The target is the dehydratase CTB10 from Mycosphaerellaceae.

Target sequence: MGSIGEPNRLLCWSIYVTKKPDQSEEDHHNHVSKVNAPMMIPFLKKYGIVRYTVKHNDAHSKPKQAALMAGQPEENVLAYDTVFEMIVKDIESIQTMQKDEEFLRTTIPDHFNFADMTRSKGSLTWIEEFTF

Starting minibinder sequence: SPDEAEEFERLTNLAFAAIWVGFYEVNARGLSDEVRRELERIVSDFDATGDPRAALARLRAWYEANGMAEEFRYLVRVFER

Folding the sequences together gives this model.
């Protein structure tokens, strides 16, 4: 028997989003929190997404980031406004959700209300969590 | 009219979905940077005009030119409900 059966590590799909150029920072983050993220909930449940988080980079965090990254050139700091993260057991959950017809009709088009789709970046990682 | 506004919204959302799926397909099929840039131009022009019918005509042609005619027809069917 081959070496299979270590507990599968959870995967984290991260999407780094830039706000639309003409949209205020406040309007962008409010739309994400109050419209887009709630719209996702039924699909996250339907397709068994383990965890969903949204990380906001705005006036609350940017000065603290600048203080933390003092001495770093600007190109060493990622340029994004929001990160969407989905933790899943397998990418098939995400792939199937993306083909859902209601998701295509409703949630996909909503991305154009808050994101510059030409600048979005993605990553897929596995996670290791340490308790303390 | 209410019917015209509803149709405009439907076509706009179809155009958005076709753009989103289009970028996915460029990556999934390994289509060239030139093909990607063509799609980006369609997006830029749509942002400027707000004209979903013009955008959809260009999107259909772009899908067809890249062997994805069935994928476009499927999206049209999805949005007919």
């Amino acid at each position: 028997m081959g070496s299979i059966g270590e507990p599968n590590r959870l995967l984290c799909w991260s999407i780094y989003v830039t706000k639309k150029p003409d949209q205020s920072e406040e309007d962008h983050h409010n739309h994400v929190s109050k419209v887009n993220a709630p719209m996702m909930i039924p699909f996250l449940k339907k397709y068994g997404i383990v965890r969903y988080t949204v990380k906001h980079n705005d006036a609350h965090s940017k000065p603290k980031q600048a203080a933390l990254m003092a001495g770093q050139p600007e190109e060493n700091v990622l340029a994004y406004d929001t990160v969407f993260e989905m933790i899943v057991k397998d990418i098939e959950s995400i792939q199937t959700m993306q083909k859902d017809e209601e998701f295509l009709r409703t949630t996909i088009p909503d991305h154009f209300n808050f994101a510059d789709m030409t600048r979005s970046k993605g990553s897929l990682t596995w996670i290791e969590e340490f308790t303390f | 009219s209410p019917d015209e506004a509803e149709e405009f919204e439907r076509l706009t959302n179809l155009a958005f979905a076709a753009i989103w799926v289009g970028f996915y397909e460029v990556n999934a099929r390994g289509l060239s940077d030139e093909v990607r840039r063509e799609l980006e131009r369609i997006v830029s022009d749509f942002d400027a005009t707000g004209d979903p019918r013009a955008a959809l005509a260009r999107l259909r042609a772009w899908y067809e030119a890249n062997g994805m005619a069935e994928e476009f027809r499927y999206l049209v069917r999805v949005f007919e409900r």

All structures and outcomes below are computed predictions, plausible but unconfirmed by measurement.

## Variant 1

Is predicted binding lower or higher after mutating the binder's Ala17 to Leu, Leu75 to Val and Arg81 to Glu?

Prediction: Lower, so the starting design remains the parent sequence. Leu17, in helix 1, fits more closely against target Leu104 and Ile108, while Val75, in helix 4, loses a faint contact with that leucine. At the binder's tail, Glu81 replaces a salt bridge to target Glu101 with a like charge, a plausible but unisolated cause.

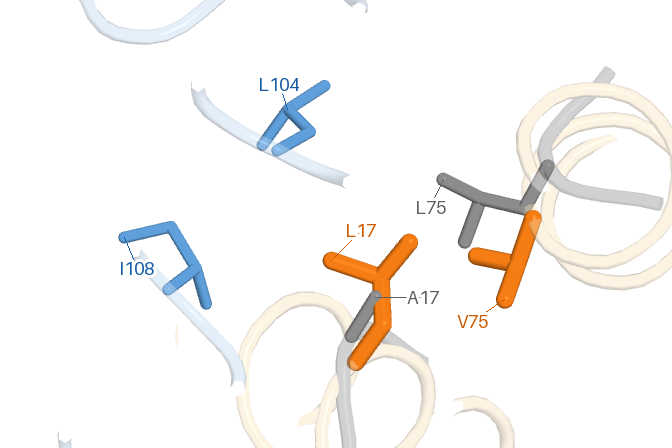
Ala17 to Leu and Leu75 to Val near target Leu104 and Ile108, with old side chains gray, new ones orange and target residues blue. Here and below, any dashes link polar atoms that lie close in one sampled model; the description keeps to bonds found in a majority of the models.

## Variant 2

Does Phe79 to Tyr leave modelled binding intact?

Prediction: No, it impairs binding. Phe79, in helix 4, rests against target Leu104 and Arg105. Tyrosine hydrogen-bonds to the Leu104 backbone and packs against target Arg105 and Pro109, while binder Tyr74 loses its hold on target Glu101. Accommodating the hydroxyl may cost more than its bond returns.

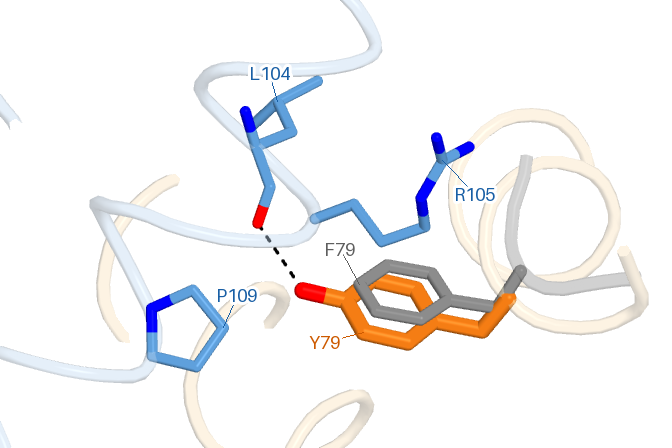
Phe79 to Tyr beside target Leu104, Arg105 and Pro109.

## Variant 3

Can you explain what Asn13 to Ile, Val78 to Ile and Arg81 to Thr do to computed binding?

Prediction: They impair it severely. In the parent sequence, Asn13 meets target Pro109, Val78 lies against target Glu101 and Arg105, and Arg81 pairs with that glutamate. The variant cannot be placed reliably on the target, so no new contacts explain the loss.

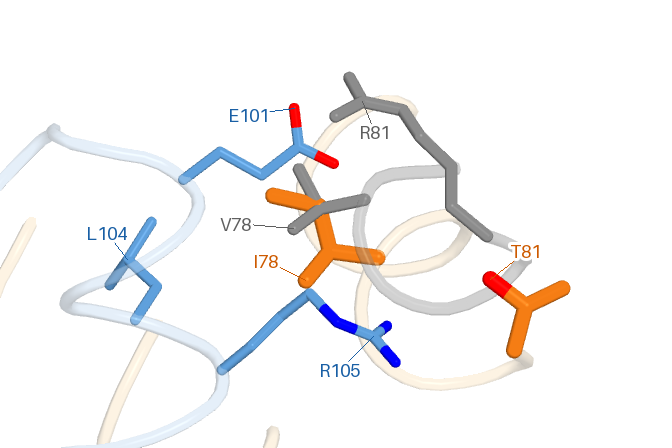
Val78 to Ile and Arg81 to Thr near target Glu101, Leu104 and Arg105.

## Variant 4

In your opinion, do Phe16 to Ile, Ala17 to Glu and Phe23 to Tyr push predicted affinity up or down?

Prediction: Far down. No dependable arrangement emerges for these helix 1 mutations. Phe16 originally covers target Pro109 and Phe112, Ala17 grazes target Leu104 and Ile108, and Phe23 brushes target Thr118. A charge at 17 could be costly beside nonpolar side chains, though the other mutations may share the blame.

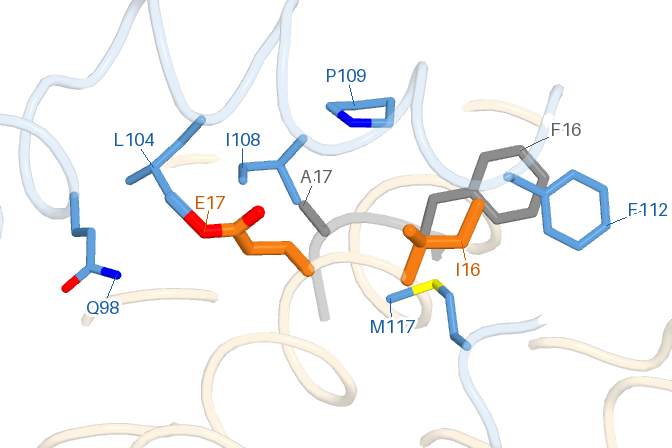
Phe16 to Ile and Ala17 to Glu near target Leu104, Ile108, Pro109 and Phe112.

## Variant 5

May I ask whether Phe16 to Tyr, Phe79 to Asn and Arg81 to Asn are bad news for expected binding?

Prediction: Yes, they are bad news. Tyr16 preserves the packing against target Pro109 and Phe112, but both asparagines only skim target Arg105. Losing the Phe79 ring and the salt bridge from Arg81 to target Glu101 probably loosens this end of the binder.

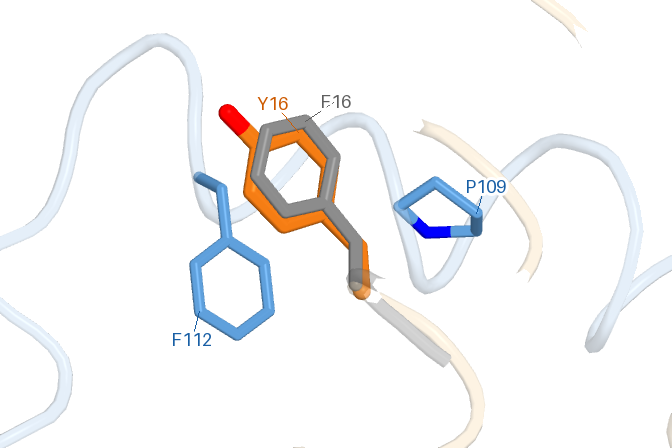
Phe16 to Tyr beside target Pro109 and Phe112.

## Variant 6

Could you say whether Trp20 to Ala, Val21 to Tyr and Val78 to Ile are favourable for modelled binding?

Prediction: No, unfavourable. Ala20 hardly reaches target Ile108 and Met117, which tryptophan covers. Tyr21 and Ile78 add packing against target Leu104, but binder Tyr74 loses its hydrogen bond to target Glu101. These contacts do not single out a responsible mutation.

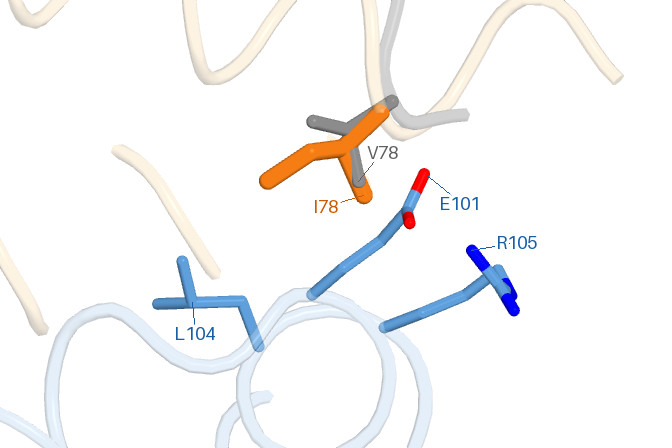
Val78 to Ile beside target Glu101, Leu104 and Arg105.

## Variant 7

Is computed binding lower or higher after Phe16 to Trp?

Prediction: Neither; essentially the same, and the parent sequence stays. The larger ring keeps target Phe112 but gives up Pro109, while binder Asp47 gains a salt bridge to target Lys20. Extra aromatic bulk seems to offer no net advantage here.

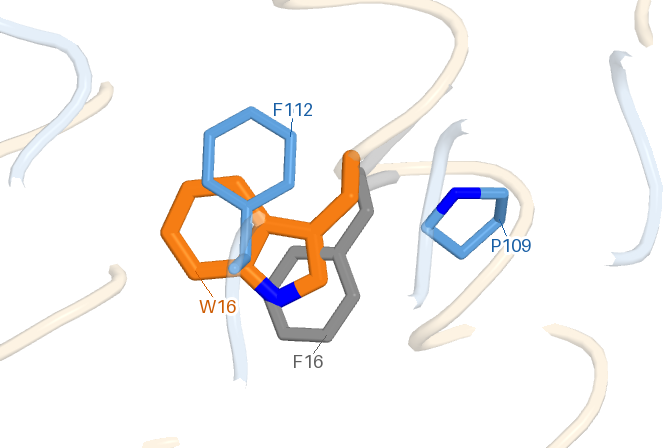
Phe16 to Trp beside target Pro109 and Phe112.

## Variant 8

Do Asn13 to Val, Trp20 to Gln and Tyr74 to Lys leave predicted binding intact?

Prediction: No, they greatly impair it. Asn13 normally contacts target Pro109, Trp20 covers target Ile108 and Met117, and Tyr74 hydrogen-bonds to target Glu101. Disturbing helices 1 and 4 together may remove too much support, but the variant's placement is too uncertain to tell.

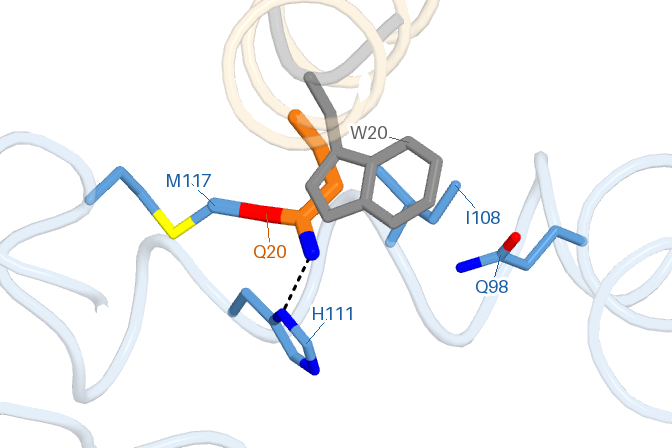
Trp20 to Gln among target Gln98, Ile108, His111 and Met117.

## Variant 9

Can you explain what Phe16 to Arg does to modelled binding?

Prediction: It greatly enhances binding, and Arg16 enters the parent sequence. Arginine keeps the packing against target Pro109 and Phe112 and adds a hydrogen bond to target Asn113. Its long side chain apparently does the ring's job while its charged tip reaches a polar partner. Binder Arg81 also no longer sits near the like charge of target Arg105.

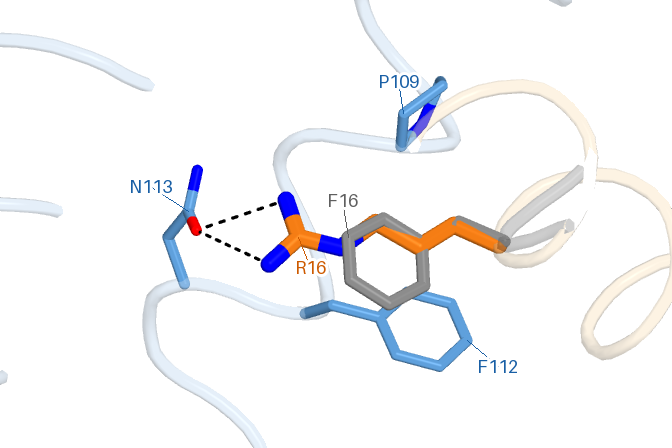
Phe16 to Arg beside target Pro109, Phe112 and Asn113.

## Variant 10

Would you say Arg16 to Phe, Trp20 to Ala and Val78 to Ile push expected affinity up or down?

Prediction: Sharply down. Phe16 forfeits the bond to target Asn113, Ala20 loses most contact with target Ile108 and Met117, and Ile78 adds target Leu104. Binder Tyr74 also leaves target Glu101. Given variant 9, the reversal at 16 is the likeliest cause.

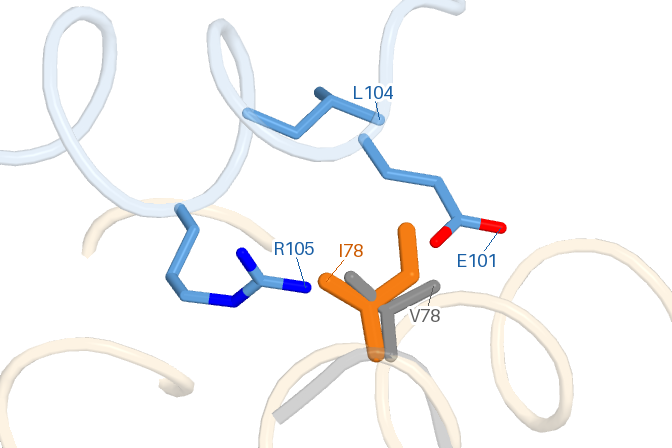
Val78 to Ile near target Glu101, Leu104 and Arg105.

## Variant 11

If you don't mind my asking, is Phe79 to Tyr bad news for predicted binding with Arg16 in place?

Prediction: Yes, very bad news. Tyrosine retains packing against target Leu104 and Arg105 and bonds to the Leu104 backbone. Binder Tyr74 again abandons target Glu101, this time for the backbone of target Lys99. As in variant 2, the hydroxyl seems to unsettle helix 4.

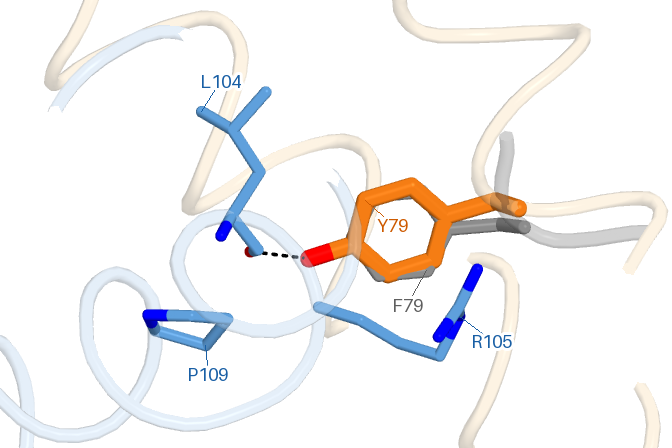
Phe79 to Tyr near target Leu104, Arg105 and Pro109.

## Variant 12

Sorry to trouble you, but are Arg16 to Lys and Ala17 to Thr favourable for computed binding?

Prediction: Neutral, so neither is kept. Lysine still lies along target Pro109 and Phe112 but misses Asn113. Threonine packs against target Leu104 and Ile108, which alanine only grazes, and hydrogen-bonds to the Leu104 backbone. A loss and a gain may be cancelling.

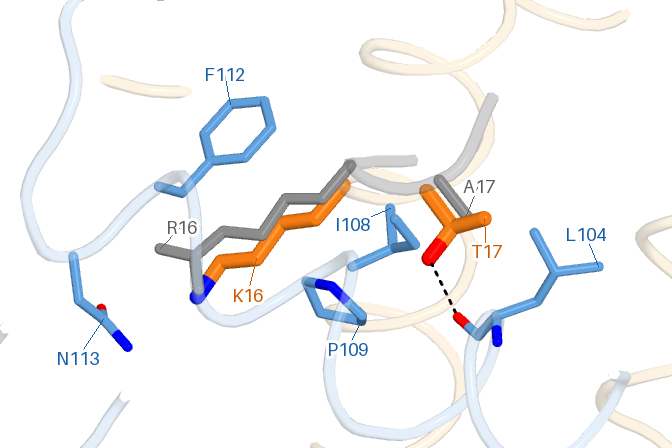
Arg16 to Lys and Ala17 to Thr near target Leu104, Ile108, Pro109, Phe112 and Asn113.

## Variant 13

Is modelled binding lower or higher after Phe79 to Glu?

Prediction: Much lower. Glutamate stays against target Arg105, without forming a salt bridge, and loses target Leu104. Binder Val78 also stops packing against that arginine. Despite the positive charge nearby, this spot appears to want a nonpolar ring.

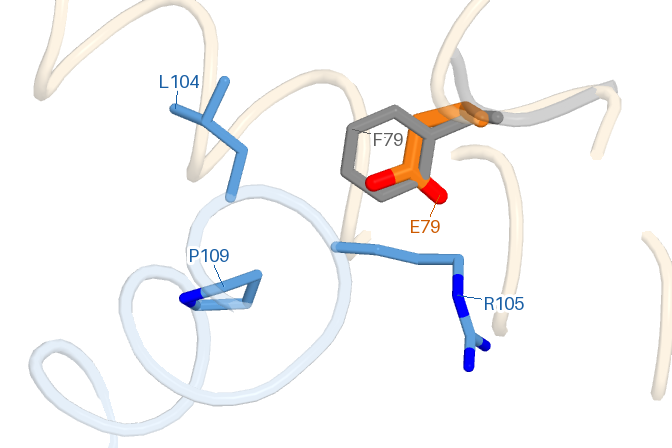
Phe79 to Glu beside target Leu104, Arg105 and Pro109.

## Variant 14

Do Trp20 to Ala and Val78 to Ile leave expected binding intact?

Prediction: Yes, essentially untouched, and the parent sequence stays. Ala20 scarcely reaches target Ile108 and Met117, and Ile78 keeps a backbone hydrogen bond to target Arg105 but loses packing there. The contacts do not explain this tolerance. Variant 10 differs only in having Phe16, which ties its large drop to losing Arg16.

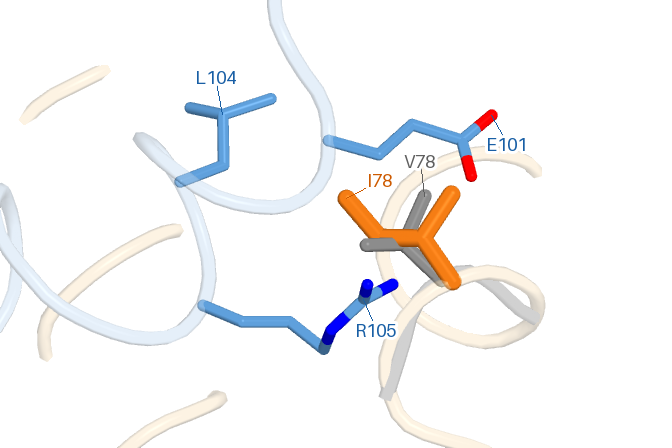
Val78 to Ile with target Glu101, Leu104 and Arg105.

## Variant 15

What do Arg16 to Lys and Tyr24 to Phe do to predicted binding?

Prediction: They enhance it, and both are carried forward. Lys16 loses the bond to target Asn113, but Phe24, in helix 1, settles against target Trp13 and Gln98, where tyrosine has no lasting contact. Binder Phe23 also gains target Met117 and Thr118, while binder Tyr74 trades target Glu101 for the Lys99 backbone. Removing the hydroxyl at 24 plausibly allows closer packing, though that mutation is not tested alone.

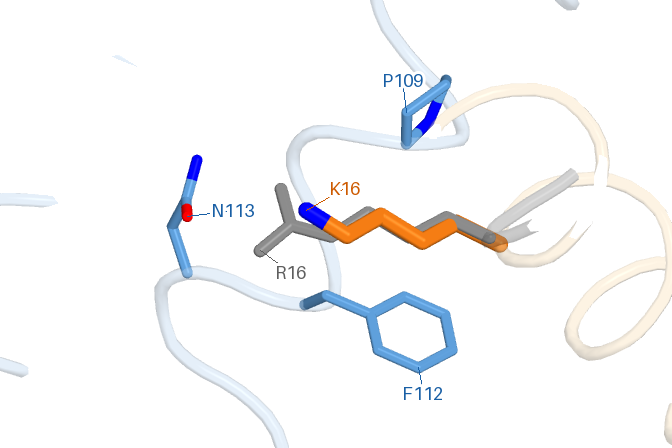
Arg16 to Lys beside target Pro109, Phe112 and Asn113.

## Variant 16

In your view, do Trp20 to Tyr and Leu31 to Ile push computed affinity up or down?

Prediction: Neither direction, it seems, and neither is kept. Tyrosine covers the same target residues as tryptophan now does, Gln98, Ile108, His111 and Met117, adding a hydrogen bond to Gln98. Either ring appears adequate. Binder position 31 lies in a loop and engages the target in neither form.

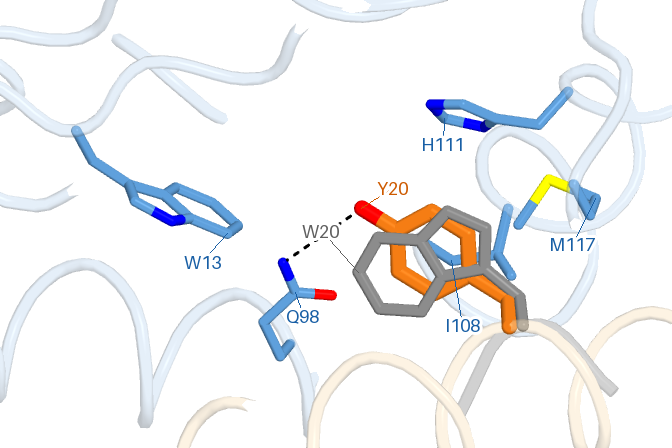
Trp20 to Tyr among target Trp13, Gln98, Ile108, His111 and Met117.

## Variant 17

May I ask whether Lys16 to Arg, Ala17 to Thr and Asp47 to Glu are bad news for modelled binding?

Prediction: No, they are good news, and all join the parent sequence. Arg16 recovers the bond to target Asn113, and Thr17 packs against target Leu104 and Ile108 while bonding to the Leu104 backbone. In helix 2, the longer Glu47 makes a salt bridge to target Lys20 that the parent's aspartate lacks. Binder Tyr74 returns to target Glu101, though binder Phe24 leaves target Trp13. The added polar contacts probably help, but no single mutation can take the credit.

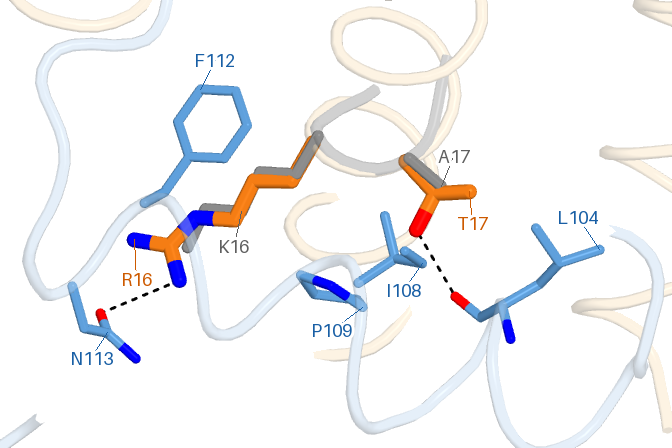
Lys16 to Arg and Ala17 to Thr near target Leu104, Ile108, Pro109, Phe112 and Asn113.

## Variant 18

Could you say whether Arg73 to Glu is favourable for expected binding?

Prediction: Neutral, neither favourable nor harmful, so Arg73 stays. Neither side chain at this helix 4 position holds a stable contact with the target, which probably explains why reversing the charge matters so little.

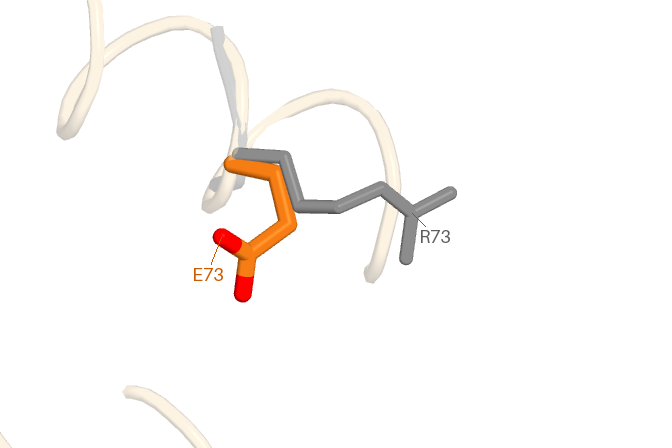
Arg73 to Glu, with no target residue close enough to draw.

## Variant 19

Is predicted binding lower or higher after Val78 to Arg?

Prediction: Much lower. Arginine gains a salt bridge to target Glu101 but gives up valine's packing and backbone hydrogen bond with target Arg105. Binder Tyr74 also loses its bond to that glutamate. The long, charged side chain seems to disrupt a fit that compact, branched ones allow.

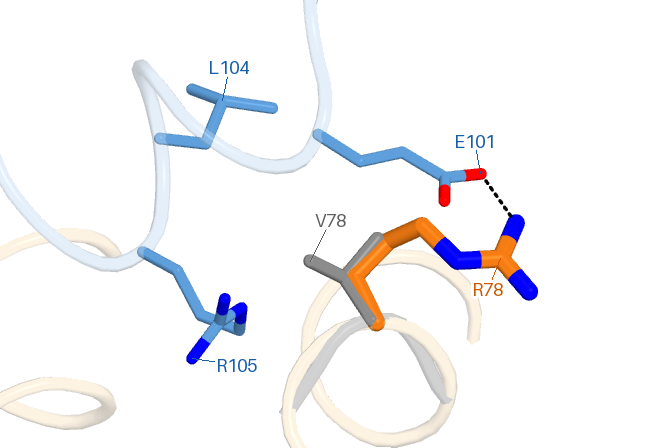
Val78 to Arg beside target Glu101, Leu104 and Arg105.

## What the target wants

The best design is variant 17, predicted to bind far better than the start. It carries Phe16 to Arg, Ala17 to Thr, Tyr24 to Phe and Asp47 to Glu.

Final sequence: SPDEAEEFERLTNLARTAIWVGFFEVNARGLSDEVRRELERIVSDFEATGDPRAALARLRAWYEANGMAEEFRYLVRVFER

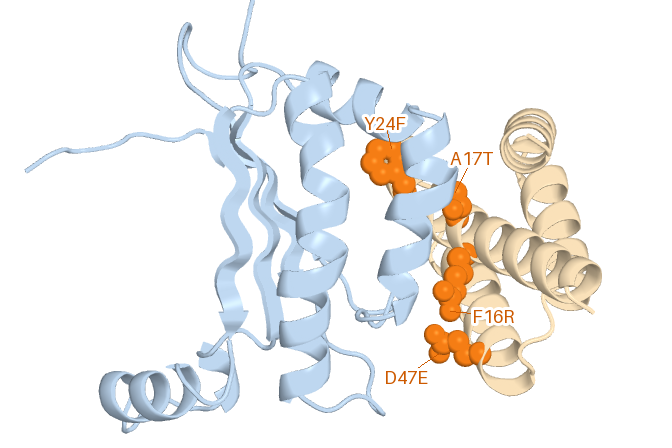
The final complex, with the target pale blue, the binder pale orange and side chains that differ from the start as orange spheres.

The predictions favour a binder that lays helices 1 and 4 against the target's surface from Gln98 to Met117. The clearest gain comes from arginine at binder position 16, which packs against target Pro109 and Phe112 while bonding to Asn113. Lysine is workable there alongside other mutations, and aromatic rings fare less well.

In helix 4, the predictions favour Phe79 against target Leu104 and Arg105, with a compact, branched residue at 78. Binder Tyr74 partners target Glu101, although variant 15 improves without that contact.

Binder Thr17 beside target Leu104, Phe24, and Glu47 opposite target Lys20 are supported only in combinations. Binder Asn13, Ile19 and Trp20 add packing against target Pro109, Phe112 and Ile108 respectively, but position 20 can accept tyrosine or even alanine in variants with a basic residue at 16.

The predictions argue against tyrosine or glutamate at 79 and arginine at 78 and, less certainly, against asparagine at 79 and acids at 17 or 81. A new hydrogen bond or salt bridge appears most useful when the surrounding fit survives it.